# A minibinder against an Arcobacteraceae phage protein

The target was a phage protein from Arcobacteraceae, possibly a single domain of it.

Target sequence: MKKLFLIDIPNKTRERQIDSIKNDIRKYIKREKSKKLPIGFNSWFFDCKFGQTKEDAKDINFADVMKNVDLAQSENHPSFYLEIVAKAIFREKKLSNDANDDEILED

Starting binder sequence: NPSEIEILEEQLRQVNKQSMAVQEEISEIEEQEHETKEQKKKKKNLERKRERLYNQGLRIYRRLRRLRREQQQ

All structures and substitution effects were inferred from computed predictions, and none was measured.

## Helix 1 and neighbouring positions

The first candidate, p.Asn16Ser, shortened a helix 1 asparagine that lay against target Pro38 and Phe41 and hydrogen-bonded to the backbone of target Ile39. It sharply lowered predicted affinity, and the starting design remained the incumbent. The binder could no longer be placed reliably, probably because serine was too short to reach that backbone.

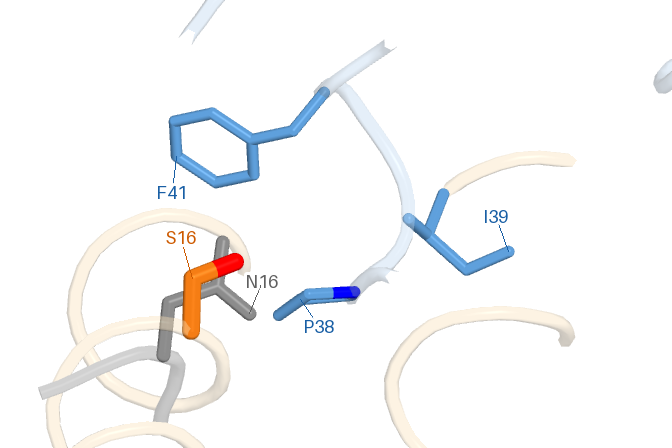
Binder p.Asn16Ser beside target Pro38, Ile39 and Phe41, with the old side chain gray, the new one orange and target residues blue. Dashes in these pictures mark polar contacts in a single prediction; the discussion ignores those that don't recur across predictions.

The next candidate combined p.Ser27Thr, p.Arg50Glu and p.Tyr61Phe. Ser27 had hydrogen-bonded to target Glu32 and Lys35, while on helix 2, Arg50 had grazed target Lys35 and Tyr61 had rested on target Ile39. Modelled binding deteriorated severely, and the set was dropped. No dependable complex emerged. Threonine's extra methyl may have crowded the serine's site, but the charge reversal or the lost tyrosine hydroxyl could also have mattered.

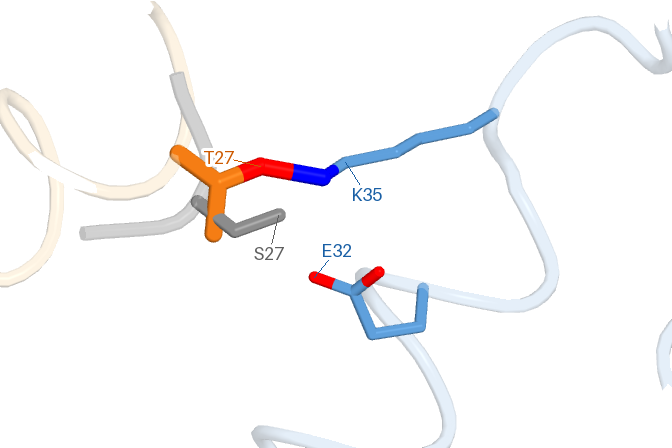
Binder p.Ser27Thr with target Glu32 and Lys35.

Another candidate joined p.Asn16Ser with p.Ser27Gly and p.Glu31Lys. Besides the hydrogen-bonding Asn16 and Ser27, it replaced a glutamate that touched target Met1 and Tyr28 and bonded to the Met1 backbone. Following these substitutions, the binder was predicted to bind far more weakly, and they were discarded. Its position was uncertain, and since Ser16 alone had done as much, little could be learned about the other two.

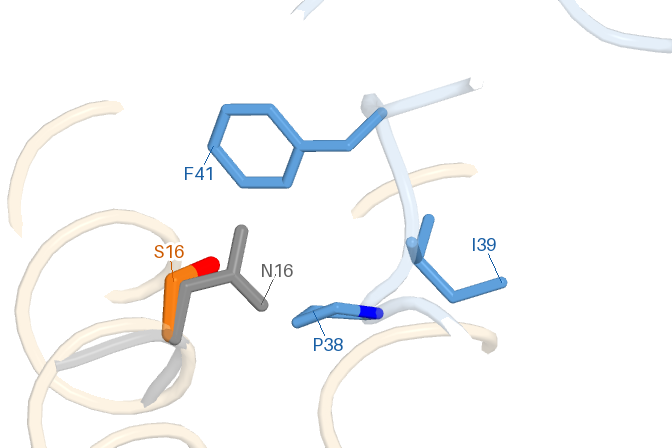
Binder p.Asn16Ser, overlaid on the incumbent's pose, near target Pro38, Ile39 and Phe41.

The substitutions p.Glu24Val, p.Glu30Asp and p.Glu31Phe came together. Glu24 had brushed target Val85, and Glu31 had met target Met1 and Tyr28. Glu30 had formed salt bridges with target Arg31 and Lys35, despite the like charge of target Glu32 nearby. The trio greatly lowered computed affinity and was rejected. With no trustworthy arrangement to inspect, one possibility was that aspartate kept the charge but lacked the reach for those bridges.

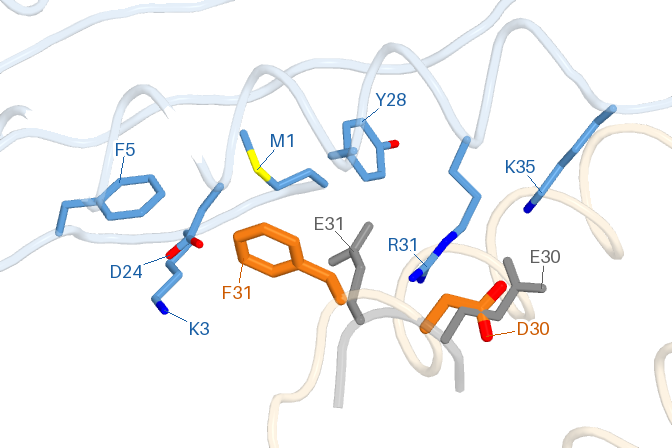
Binder p.Glu31Phe and p.Glu30Asp with target residues including Met1, Tyr28, Arg31 and Lys35.

Next, p.Asn16Ile, p.Ser27Ile and p.Glu31Ala put hydrocarbon side chains where the binder had hydrogen-bonded to target Ile39, Glu32, Lys35 and Met1. Predicted binding fell steeply, so the incumbent stayed. The complex was unresolved. None of the new side chains could hydrogen-bond, a plausible cause, though their separate effects were unknown.

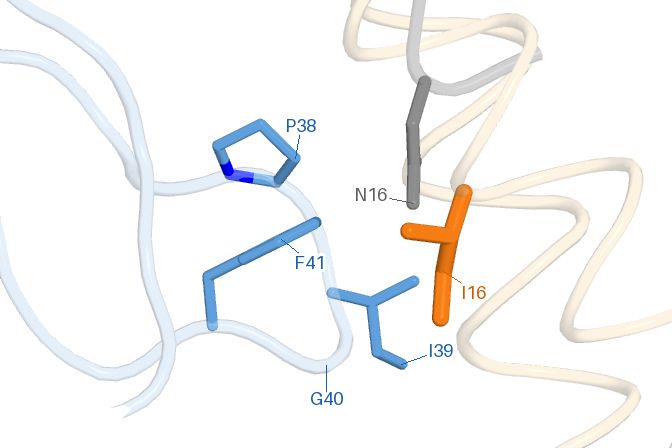
Binder p.Asn16Ile beside target Pro38, Ile39, Gly40 and Phe41.

## Helix 2 and the central interface

On helix 2, p.Arg65Ser replaced an arginine with no consistent target partner. Following this substitution, the binder was expected to bind about as strongly as before, and Arg65 was retained. Serine also made no lasting contact, suggesting that the position lay outside the interface.

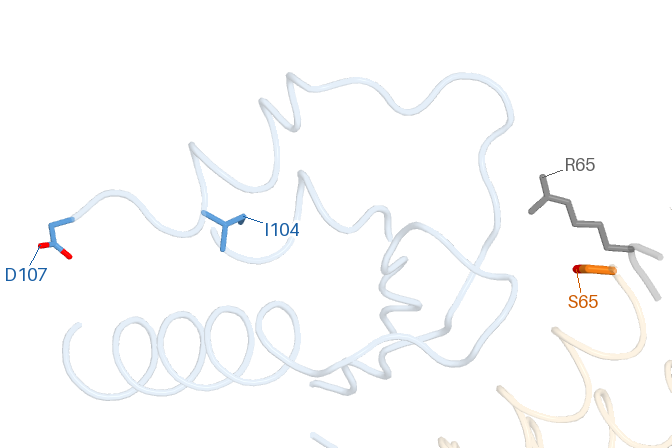
Binder p.Arg65Ser with target Ile104 and Asp107.

One candidate carried p.Ile26Leu, p.Glu31Phe and p.Leu58Gly. Ile26 had skimmed target Lys35, Glu31 had engaged target Met1 and Tyr28, and Leu58 had pressed against target Ile39. The combination lowered predicted affinity and was not kept. Leu26 made no persistent contact, Phe31 lay against target Met1, Lys3 and Tyr28 without the backbone hydrogen bond, and Gly58 scarcely reached target Ile39. Lost hydrophobic cover and glycine's poor helix propensity may have contributed. Phe31 was evidently compatible with a defined complex.

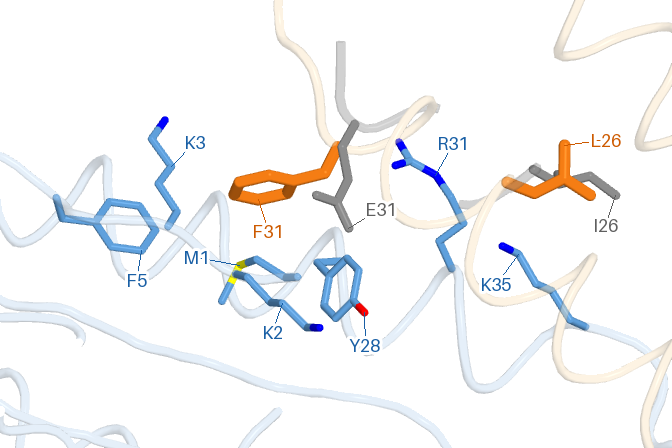
Binder p.Glu31Phe and p.Ile26Leu with target residues including Met1, Lys3, Tyr28 and Lys35.

The single substitution p.Met20Tyr altered a helix 1 methionine nestled against target Pro38 and Trp44. Computed binding deteriorated drastically, and Met20 stayed. No convincing placement was found. A rigid ring with a polar tip probably could not follow this nonpolar surface as flexible methionine had.

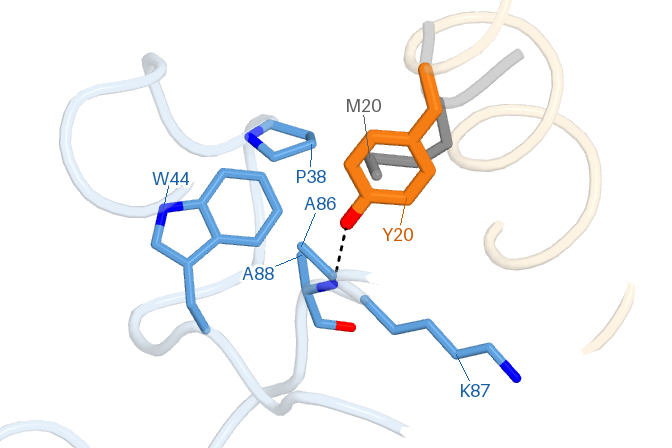
Binder p.Met20Tyr among target Pro38, Trp44, Ala86, Lys87 and Ala88.

Then p.Ser27Glu was paired with p.Gln32Glu, in the binder's loop, and p.Glu51Gln, on helix 2. Only Ser27 had regular partners, target Glu32 and Lys35. With these changes, the binder was predicted to bind much more weakly, and the incumbent held. The binding mode was unclear. A longer, negative side chain beside target Glu32 was the likeliest problem, although it was not tested alone.

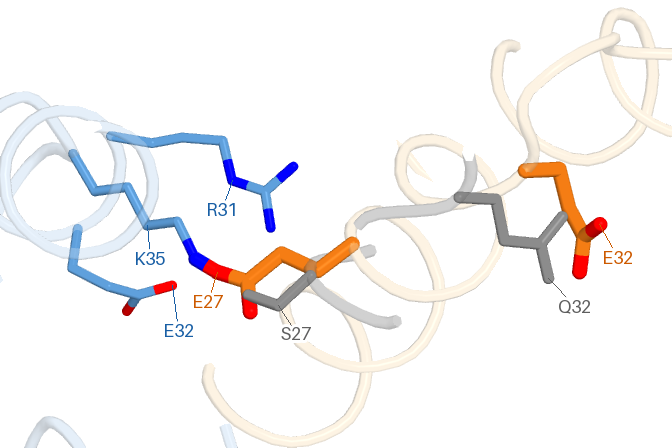
Binder p.Ser27Glu and p.Gln32Glu with target Arg31, Glu32 and Lys35.

In helix 2, p.Gly57Ala added a methyl group where glycine had only just touched target Ile39. It raised predicted affinity, and this candidate became the incumbent. Ala57 sat against target Ile39, joining binder Tyr54, Leu58 and Tyr61. The methyl probably filled a small gap and may also have steadied the helix.

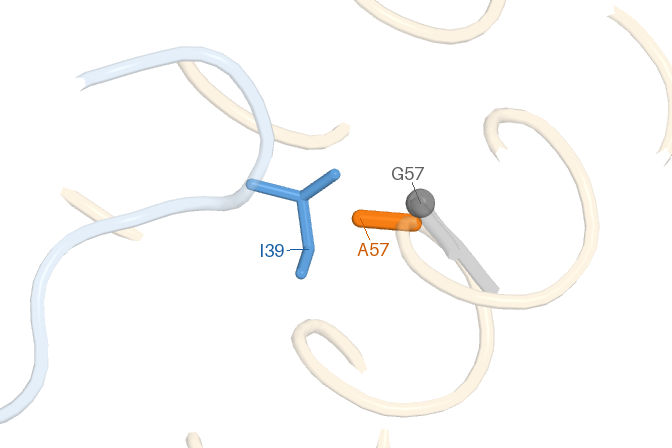
Binder p.Gly57Ala beside target Ile39.

On that background, p.Met20Glu replaced the methionine lying on target Pro38 and Trp44. Modelled binding worsened greatly, and the substitution was rejected. The binder had no well-defined position. Burying a charge against these rings would be costly, and together with the tyrosine result this suggested a need for a flexible, nonpolar side chain.

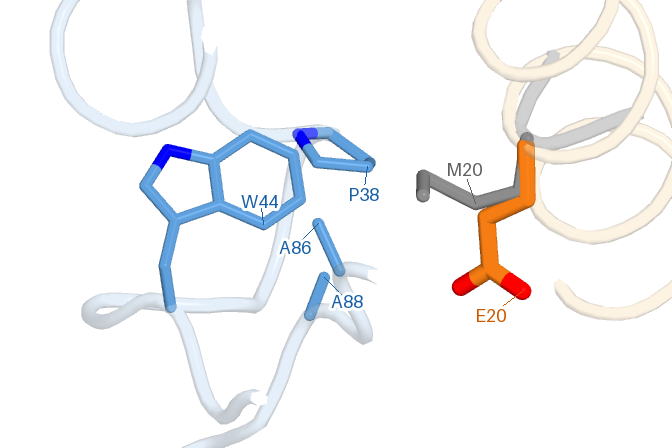
Binder p.Met20Glu, overlaid on the incumbent's pose, with target Pro38, Trp44, Ala86 and Ala88.

A further candidate comprised p.Glu30Gln, p.Glu51Trp and p.Ala57Val. Glu30 had bridged target Arg31 and Lys35, Glu51 had lightly touched target Lys36, and Ala57 had fitted against target Ile39. Following these substitutions, expected binding was far weaker, and none was carried forward. The complex could not be modelled with confidence. Neutral glutamine could not form salt bridges, and either larger residue might have crowded the interface.

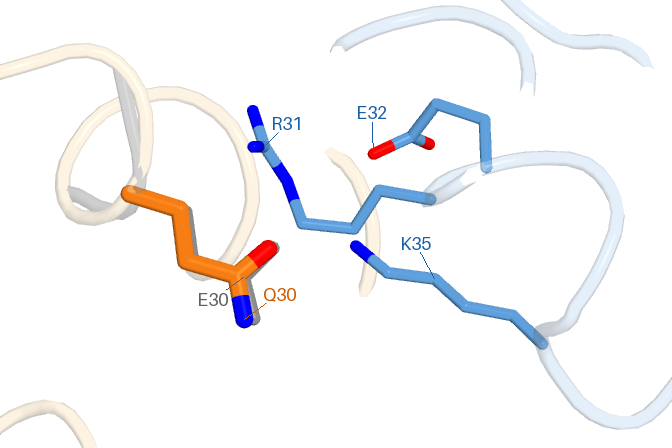
Binder p.Glu30Gln, overlaid on the incumbent's pose, with target Arg31, Glu32 and Lys35.

The set p.Glu31Tyr, p.Arg50Glu and p.Ala57Tyr changed the glutamate at target Met1 and Tyr28, an arginine near the like charge of target Lys35, and the alanine on target Ile39. It lowered predicted affinity substantially, leaving the incumbent in place. No reliable pose remained. Any relief of repulsion at position 50 was apparently outweighed, perhaps because tyrosine overfilled the space at 57.

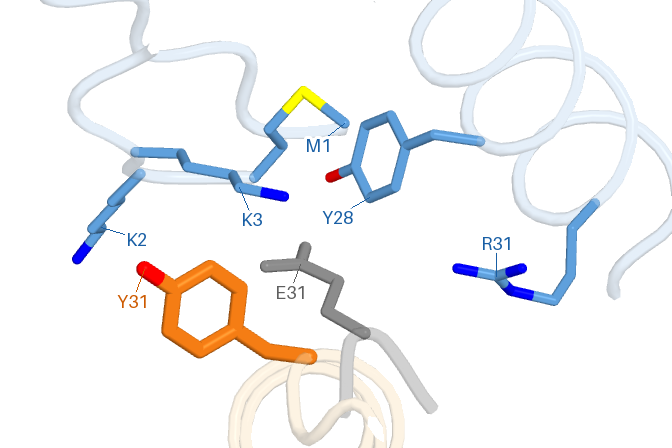
Binder p.Glu31Tyr, overlaid on the incumbent's pose, with target residues including Met1, Tyr28 and Arg31.

## The interface rim and outlying positions

The substitution p.Ser19Phe enlarged a helix 1 residue that had no stable target contact. Predicted binding improved, making this the new incumbent. Phe19 covered target Lys36, Leu37 and Pro38, probably burying loop surface that serine could not reach. The gain came even though binder Asn16 lost contact with target Phe41 and binder Glu24 lost a salt bridge to target Lys2.

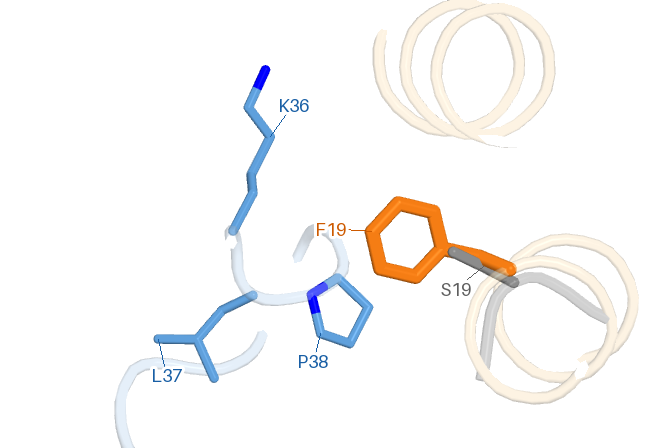
Binder p.Ser19Phe with target Lys36, Leu37 and Pro38.

On helix 2, p.Leu64Ile exchanged a leucine that did not regularly meet the target. Afterwards the binder was modelled to bind about as strongly as before, so Leu64 stayed. Isoleucine likewise found no partner, consistent with a conservative change away from the interface.

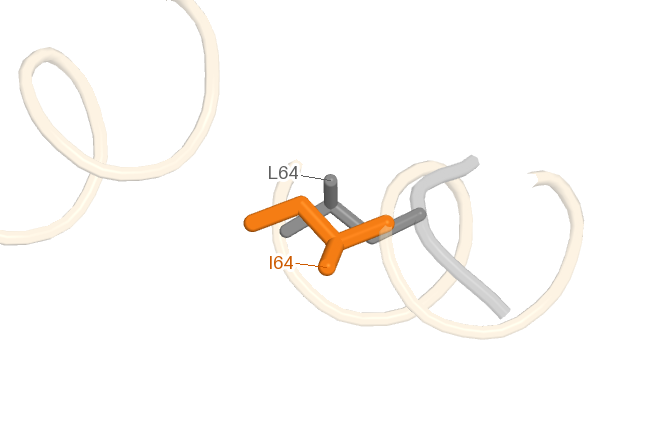
Binder p.Leu64Ile, with no target residue close enough to draw.

At the start of helix 1, p.Pro2Leu replaced another residue without a steady partner. It left computed affinity essentially unchanged and was not adopted. Leucine was presumably too distant from the target to matter.

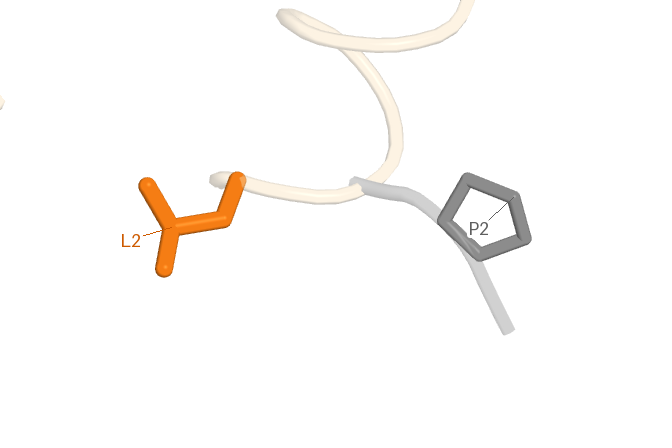
Binder p.Pro2Leu, with the earlier binder overlaid on the new pose and no target residue close enough to draw.

## The middle and end of helix 1

The substitutions p.Gln23Phe, p.Glu24His and p.Glu31Asp were made together. Gln23 had leaned on target Lys35, Glu24 had grazed target Val85, and Glu31 had contacted target Met1 and Tyr28. Predicted binding improved, and all three entered the incumbent.

Phe23 lay against target Glu32, Lys35, Trp44 and Ala86, and His24 hydrogen-bonded to the backbone of target Ala86. Asp31 traded the old contacts for a salt bridge with target Arg31, while binder Ser27 and Glu30 gained backbone hydrogen bonds with that arginine. Broader packing and new polar pairings probably helped, but no substitution could be credited individually.

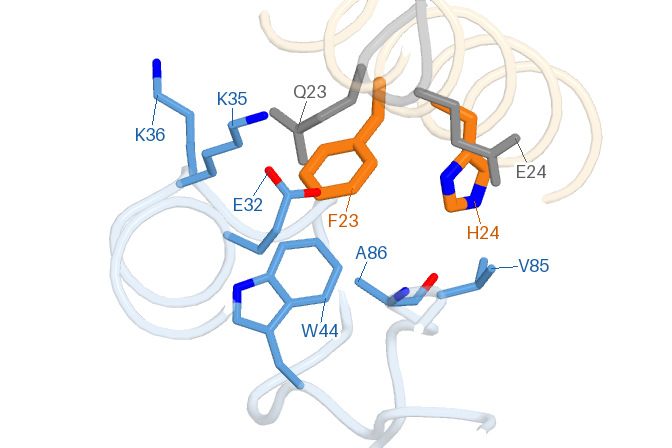
Binder p.Gln23Phe and p.Glu24His with target residues including Glu32, Lys35, Trp44 and Ala86.

## What the predictions favored

The best design carried p.Ser19Phe, p.Gln23Phe, p.Glu24His, p.Glu31Asp and p.Gly57Ala. Its interface was confidently modelled, and it was predicted to bind far better than the starting design.

Final binder sequence: NPSEIEILEEQLRQVNKQFMAVFHEISEIEDQEHETKEQKKKKKNLERKRERLYNQALRIYRRLRRLRREQQQ

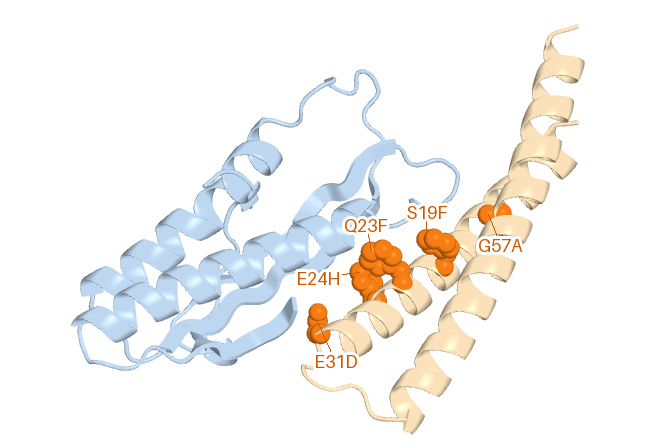
The final complex, with the target pale blue, the binder pale orange and side chains that differ from the start shown as orange spheres.

The predictions favored nonpolar cover for target Leu37, Pro38 and Trp44, supplied by binder Phe19, flexible Met20 and Phe23. Around target Ile39, they favored a small alanine at binder position 57 among the larger Tyr54, Leu58 and Tyr61, with Asn16 bonding to the target backbone.

The polar contacts came from binder His24 at the target Ala86 backbone, a small hydroxyl at 27 for target Glu32 and Lys35, and acidic side chains at 30, 31 and 51 facing target Arg31, Lys35 and Lys36. Changes at binder positions 2, 64 and 65 made little difference.

The clearest things to avoid were serine at 16 and tyrosine or glutamate at 20. Replacing Ser27 or Glu30, stripping Leu58, or exceeding alanine's size at 57 was also disfavored in the predictions, though only ever in combination with other substitutions.